Side-chain swaps in a minibinder for corrinoid adenosyltransferase

The target was corrinoid adenosyltransferase: MANRLTNITTRTGDAGTTGLADGSRLGKDAPRIAALGEIDELNSLLGAILCEEMPAEVRELLVDIQHDLLDLGGELAVPGATFLKKTQLTRIEVAVERYNGELSPLKEFILPGGTRAAALAHLARTVCRRAERTLVALGHFEPVSEVARKYLNRLSDLLFVLGRWLNKSAGGGDVLWQKGRNA

The starting minibinder was: MTVAEELEALIDSLTEEDVTPRNKLYLRILLRHIERGGLSDAEARRTFGITARGIAARRRELARERGQ

A model of the two together, with the target as the first chain:
């Protein structure tokens, strides 16, 4: 058997549906499937950040977050499961405090940019916020772990802080919005 | 058999018509959590039970589609 794709499955005509890990089928537009897709995209984008140079401690943190996002995807894909723990959430909260503490207070809006790593971190922040919205939307129909919801909320804060921190670490600073630039 | 042993046997038996490769990965994540004691015995048995019943139902549906 050529591992599967030999057309039998894809040709049964369930276009517009997909499965959960228990074999159940849902529409691809179901809120749970949307949340899974957004978390998968976020995790892929963290992988893109990891292609860039960065201090080892930040690299290790991002890899740990990728593992956390697999746990989160798993508890969405496996009915009845809860994998993401409060200790994983606490680690994000501690990281926000630690890295934010190394930054000067902002006195102006910043532009999302600088190094490629910082730009990608800001992009990941916006994807993370979209993933959080899908989890909130899912929560209108089915119970969603408070830990999971808070995790994405705190992670978007962390990605903002890391975008700034990565620019500082590279020898630059914030890319500042310039009032009236195009006036 | 332990829940972990039952789940591992189920996972090893899965075809891609039963679940996608990505969903099979998520079941291996469940297995790891059970093996490390990250779920209580009750949680593990409940989650395995839901999964096993779902797969059985999926397999019956596939058999009907084949005229078996």
């Amino acid at each position: 058997m050529a591992n599967r794709l030999t057309n039998i499955t894809t040709r049964t005509g369930d276009a517009g549906t997909t499965g959960l890990a228990d074999g159940s089928r849902l529409g691809k537009d179901a809120p749970r499937i949307a949340a899974l897709g957004e978390i998968d995209e976020l995790n892929s984008l963290l992988g893109a950040i990891l292609c860039e140079e960065m201090p080892a401690e930040v690299r290790e943190l991002l890899v740990d977050i990728q593992h956390d996002l697999l746990d989160l995807g798993g508890e969405l894909a496996v009915p009845g499961a809860t994998f993401l723990k409060k200790t994983q959430l606490t680690r994000i909260e501690v990281a926000v405090e630690r890295y934010n503490g190394e930054l000067s207070p902002l006195k102006e809006f910043i532009l999302p940019g600088g190094t490629r790593a910082a730009a990608l971190a800001h992009l990941a922040r916006t994807v993370c916020r979209r993933a959080e919205r899908t989890l909130v939307a899912l929560g209108h129909f089915e119970p969603v772990s408070e830990v999971a919801r808070k995790y994405l909320n705190r992670l978007s804060d962390l990605l903002f802080v890391l975008g700034r921190w990565l620019n500082k670490s590279a020898g630059g600073g914030d890319v500042l919005w310039q009032k009236g630039r195009n006036a | 058999m332990t829940v972990a042993e039952e789940l591992e046997a189920l996972i090893d038996s899965l075809t891609e018509e039963d679940v996608t490769p990505r969903n099979k990965l998520y079941l291996r994540i469940l297995l790891r959590h059970i093996e490390r004691g990250g779920l209580s015995d009750a949680e593990a048995r409940r989650t395995f039970g839901i999964t096993a019943r779902g797969i059985a139902a999926r397999r019956r549906e596939l058999a009907r589609e084949r005229g078996q």

All structures and outcomes here were predicted by computer, not measured in experiments.

Against the starting design, swapping Thr20 to Ser and Leu25 to Met likely won on binding. Binder position 20, in a loop, made no lasting contact either way. In helix 2, Met25 reached the target's Leu5, whereas leucine had no stable partner. Methionine's longer, flexible chain may explain the gain, though neither swap was tried alone. This variant became the running best.

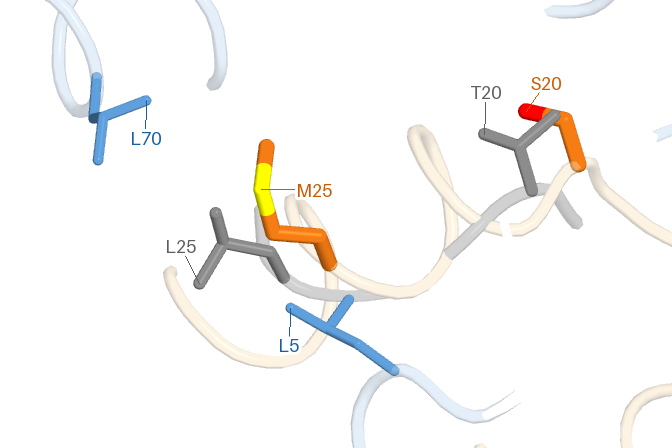
Leu25 to Met and Thr20 to Ser, with old side chains gray, new ones orange, and target Leu5 and Leu70 blue. Throughout, dashed lines are the polar contacts of just the one model drawn; some don't hold up in repeat predictions, and the text doesn't count them.

With Leu39 to Tyr and Arg46 to Gly, the next variant was predicted to come out behind the running best. The binder's loop residue 39 traded packing against target Phe83 for a hydrogen bond to the target's Thr82 backbone. In helix 3, glycine could not replace Arg46's hydrogen bond to the backbone of target Gly80, and binder Gly38 also lost its backbone bond to target Lys85.

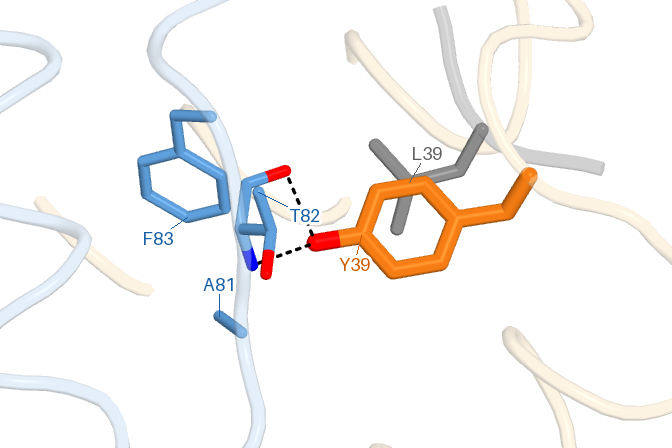
Leu39 to Tyr, with target Ala81, Thr82 and Phe83.

Due to Gly54 to His, the modelled interaction was severely undermined. This helix 3 glycine had only grazed target Asp22, and the variant could not be placed reliably. A ring may not fit so close to where the binder's Ile55 bonded to Asp22, backbone to backbone.

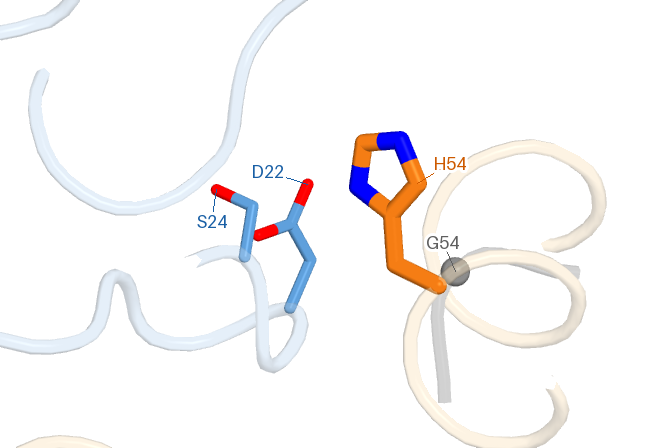
Gly54 to His, with target Asp22 and Ser24.

The predicted effect of Thr47 to Glu and Thr51 to Asn on binding was a large reduction. In helix 3, Thr47 had rested against target Ala81, while Thr51 brushed target Ala21, Asp22 and Val78. No dependable pose emerged. More polar side chains may suit this largely nonpolar patch poorly.

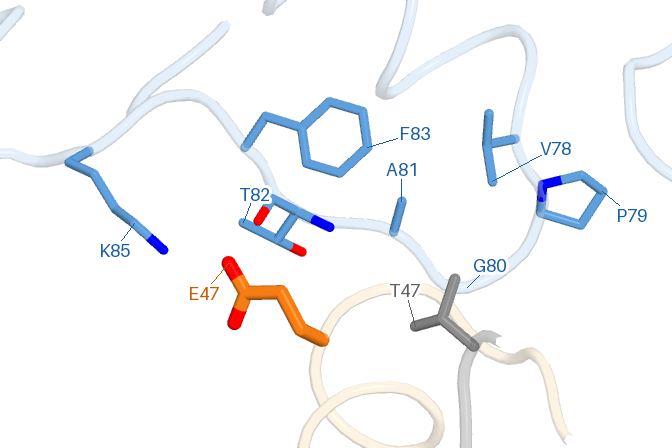
Thr47 to Glu, overlaid on the earlier pose, with target residues Val78 to Phe83 and Lys85.

Modelling Asn23 to Leu suggested much poorer binding. This helix 2 asparagine had hydrogen-bonded to the backbone of target Gly19 and nestled against target Leu20 and Ala21. Leucine, similar in size but unable to make that bond, met target Ala77 instead. The pose shifted and neighbouring contacts rearranged, suggesting that the amide had held the helix in register.

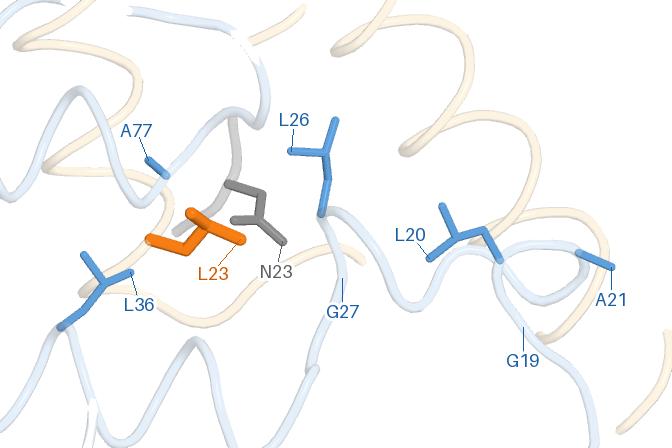
Asn23 to Leu, with target Gly19, Leu20, Ala21 and Ala77.

Against the running best, Asp18 to Leu with Leu39 to His likely lost on binding. The binder's loop position 18 only skimmed target Gly23, before and after. His39, like tyrosine earlier, bonded to the backbone of target Thr82 and gave up Phe83. The repetition hinted that hydrophobic packing was worth more here, though both variants carried another swap.

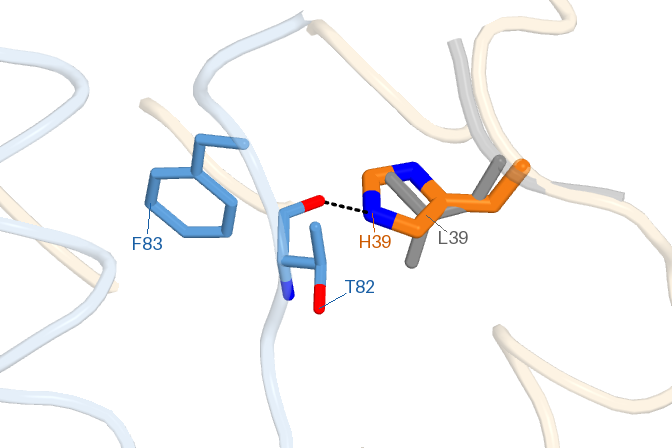
Leu39 to His, with target Thr82 and Phe83.

A variant with Arg28 to Gln and Arg58 to Trp was expected to fall far behind the running best. Arg28, in helix 2, had lain against target Arg4 and hydrogen-bonded to its backbone. Arg58, in helix 3, had leaned on target Gly23 and Arg25. Both sat beside like charges, yet replacing them left no trustworthy pose, perhaps because their long chains supplied useful packing.

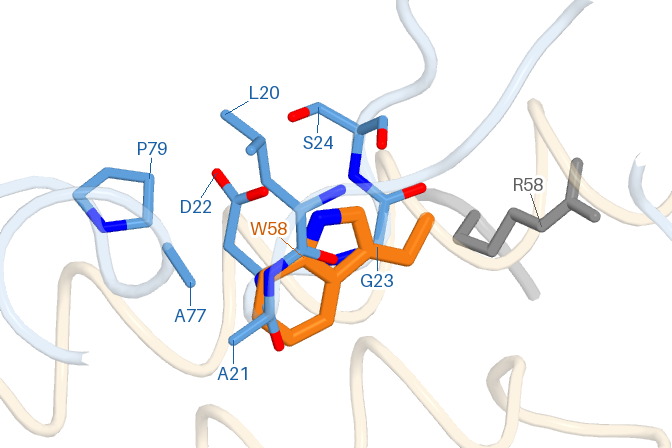
Arg58 to Trp, superimposed on the earlier pose, with target residues Leu20 to Ser24, Ala77 and Pro79.

With Arg28 to Gln and Leu39 to Asp, the predicted interaction was badly weakened. No convincing placement was found. The shorter glutamine may have missed target Arg4, while aspartate put a charge where leucine had covered target Phe83. Either could have been responsible.

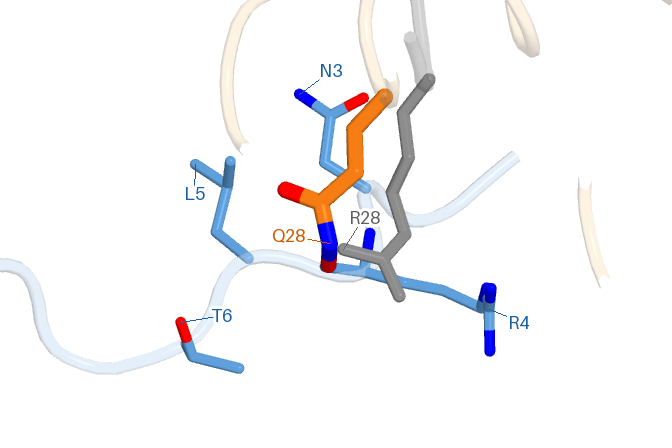
Arg28 to Gln, with target Asn3, Arg4, Leu5 and Thr6.

The computed effect of Pro21 to Tyr on binding was a steep drop. Near the start of helix 2, proline had fitted against target Asn7 and Ile8, whereas tyrosine held no persistent contact. Proline's compact ring probably matched this loop and may also have steadied the helix's first turn.

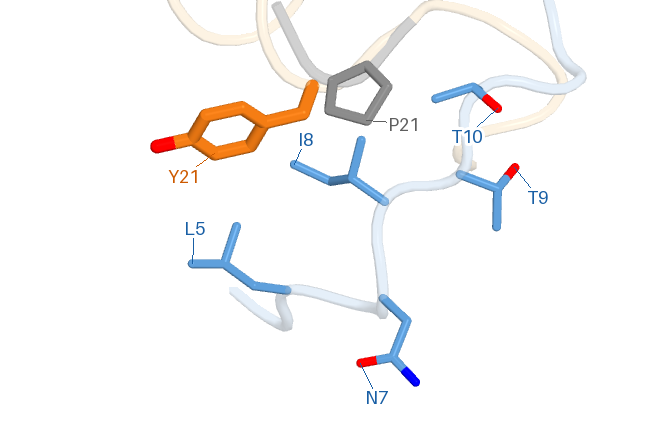
Pro21 to Tyr, with target Leu5, Asn7, Ile8, Thr9 and Thr10.

Predictions for Asp18 to Leu with Pro21 to Thr pointed to far weaker binding. The pose moved, the binder's position 18 lost its faint touch on target Gly23, and Thr21 did not retain target Asn7 or Ile8. Given the tyrosine result, losing proline was the likelier cause.

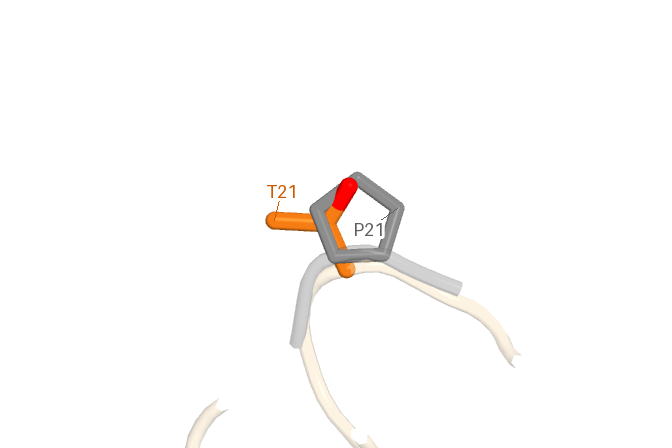
Pro21 to Thr, with the old binder laid onto the new pose and no target residue near enough to draw.

Against the running best, Arg28 to Asp with Leu30 to Pro likely lost heavily, and the pose was unresolved. The swaps removed the side chains that had met target Arg4 and Phe83, respectively. Aspartate might have attracted Arg4, but it is short, and a proline in the middle of helix 2 could have distorted the binding face.

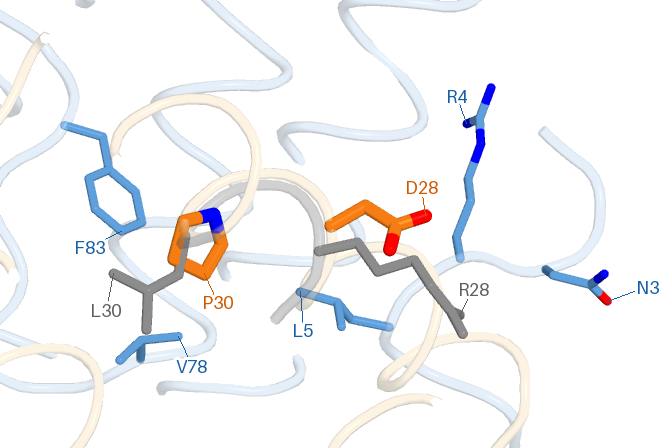
Leu30 to Pro and Arg28 to Asp, with target Asn3, Arg4, Leu5, Val78 and Phe83.

Swapping Glu16 to Ala and Arg58 to Phe was predicted to leave the variant well behind the running best. The binder's loop residue Glu16 had only lightly touched target Asn7, Thr9, Thr10 and Thr12. As with tryptophan at 58, no reliable pose formed. An aromatic ring may substitute poorly for arginine against target Gly23 and Arg25, although neither ring was tried alone.

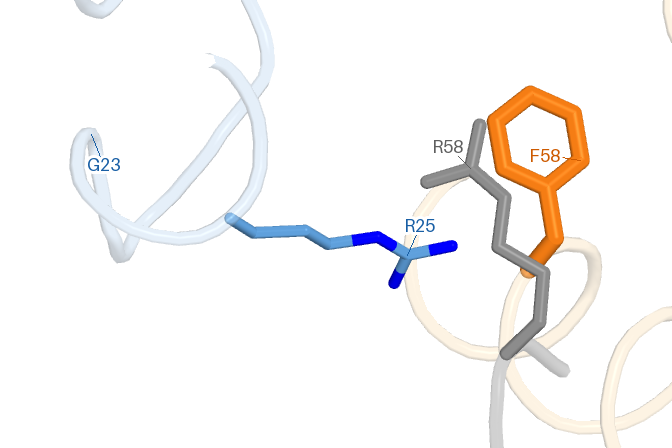
Arg58 to Phe, with target Gly23 and Arg25.

Due to Leu30 to Phe and Thr47 to Val, the modelled interaction was reinforced. Phe30 kept leucine's contact with target Phe83 and also reached target Val78. Val47 still sat on target Ala81, with a methyl in place of threonine's hydroxyl. Both plausibly suited this greasy surface, though their contributions could not be separated. The pair joined the running best.

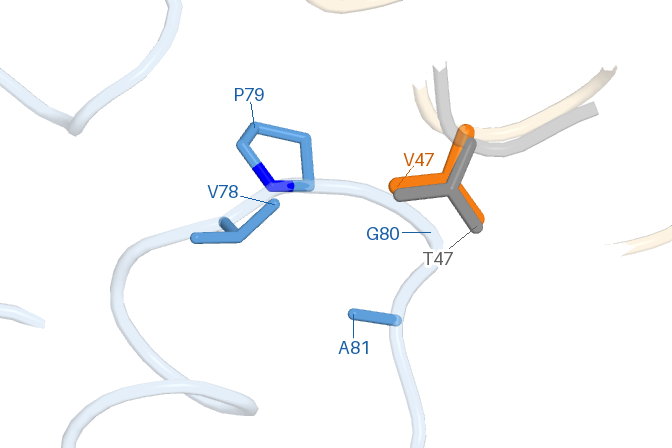
Thr47 to Val, with target Val78, Pro79, Gly80 and Ala81.

The expected effect of Tyr26 to Lys on binding was a large reduction. From helix 2, the tyrosine had covered target Leu36, Gly73, Gly74 and Ala77. Small residues like these glycines leave a shallow surface for a flat ring. Lysine gave no credible pose, probably because a thin, charged chain could not fill that space.

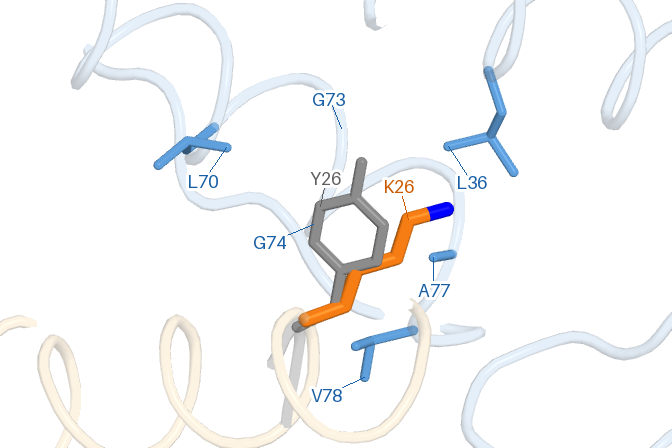
Tyr26 to Lys, overlaid on the earlier pose, with target Leu36, Leu70, Gly73, Gly74, Ala77 and Val78.

Modelling Gly38 to Trp suggested better binding. This binder loop position exchanged a backbone hydrogen bond to target Lys85 for packing against it, and a broad indole ring can cover lysine's hydrocarbon stem well. Elsewhere, binder Pro21 picked up contact with target Ile8, and binder Arg58 with target Arg25. The swap was carried forward.

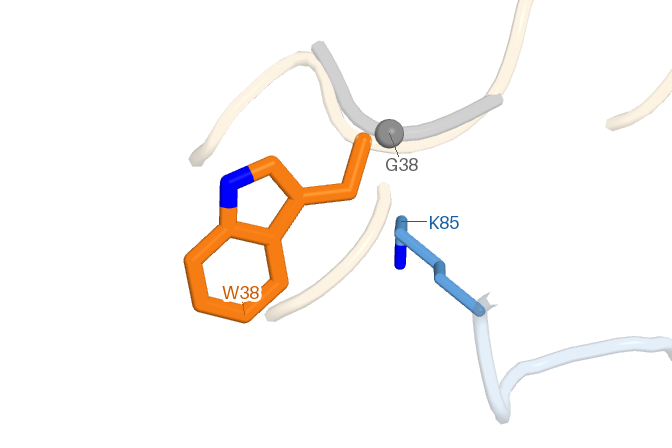
Gly38 to Trp, with target Lys85.

Against the running best, Trp38 to Leu with Thr51 to Ile likely lost by a wide margin. Leu38 restored the backbone bond to target Lys85 but lost the packing, while Ile51 pressed against target Asp22 and Val78. The binder's His33, Ile50 and Pro21 lost contacts with target Asp71, Pro79 and Ile8, respectively. The bulkier residue at 51 may have nudged the interface, but the swaps were not separated.

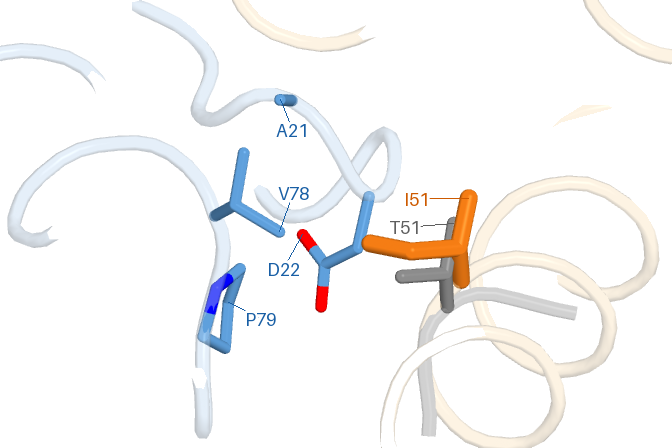
Thr51 to Ile, with target Ala21, Asp22, Val78 and Pro79.

The best design overall carried Ser20, Met25, Phe30, Trp38 and Val47. It had a confidently modelled interface and was predicted to bind far better than the start: MTVAEELEALIDSLTEEDVSPRNKMYLRIFLRHIERGWLSDAEARRVFGITARGIAARRRELARERGQ

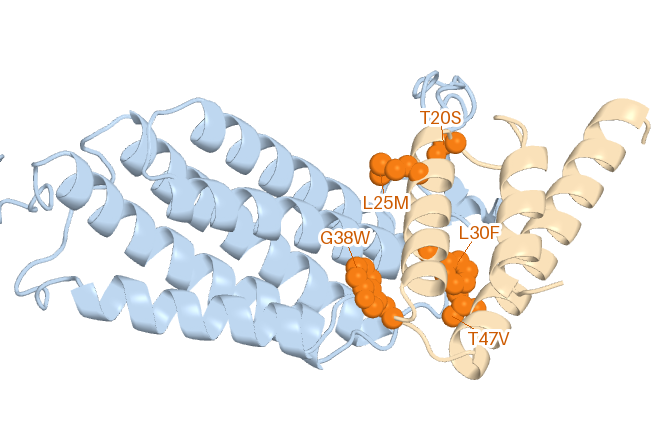
The final complex, with the target pale blue, the binder pale orange and the changed side chains as orange spheres.

The predictions favored a binder anchored through helix 2, with proline at 21 against the target's Asn7 and Ile8, asparagine at 23 bonding to its Gly19 backbone, and tyrosine at 26 over its Gly73 and Gly74. The binder's Arg22 and His33 paired with target Asp40 and Asp71, and its Arg46 and Ile55 bonded to the target backbone, though none was tested alone.

Around that core, the models favored nonpolar packing: binder Ile29, Phe30 and Leu39 on target Phe83, Val47 on target Ala81, Trp38 on target Lys85, and Met25, which ended up on target Leu70. They argued against bulk at binder position 54 and, less certainly because the swaps were paired, against altering Thr51, adding polar groups at 39 or 47, putting proline inside helix 2, or replacing Arg28 and Arg58 merely because like charges lay nearby.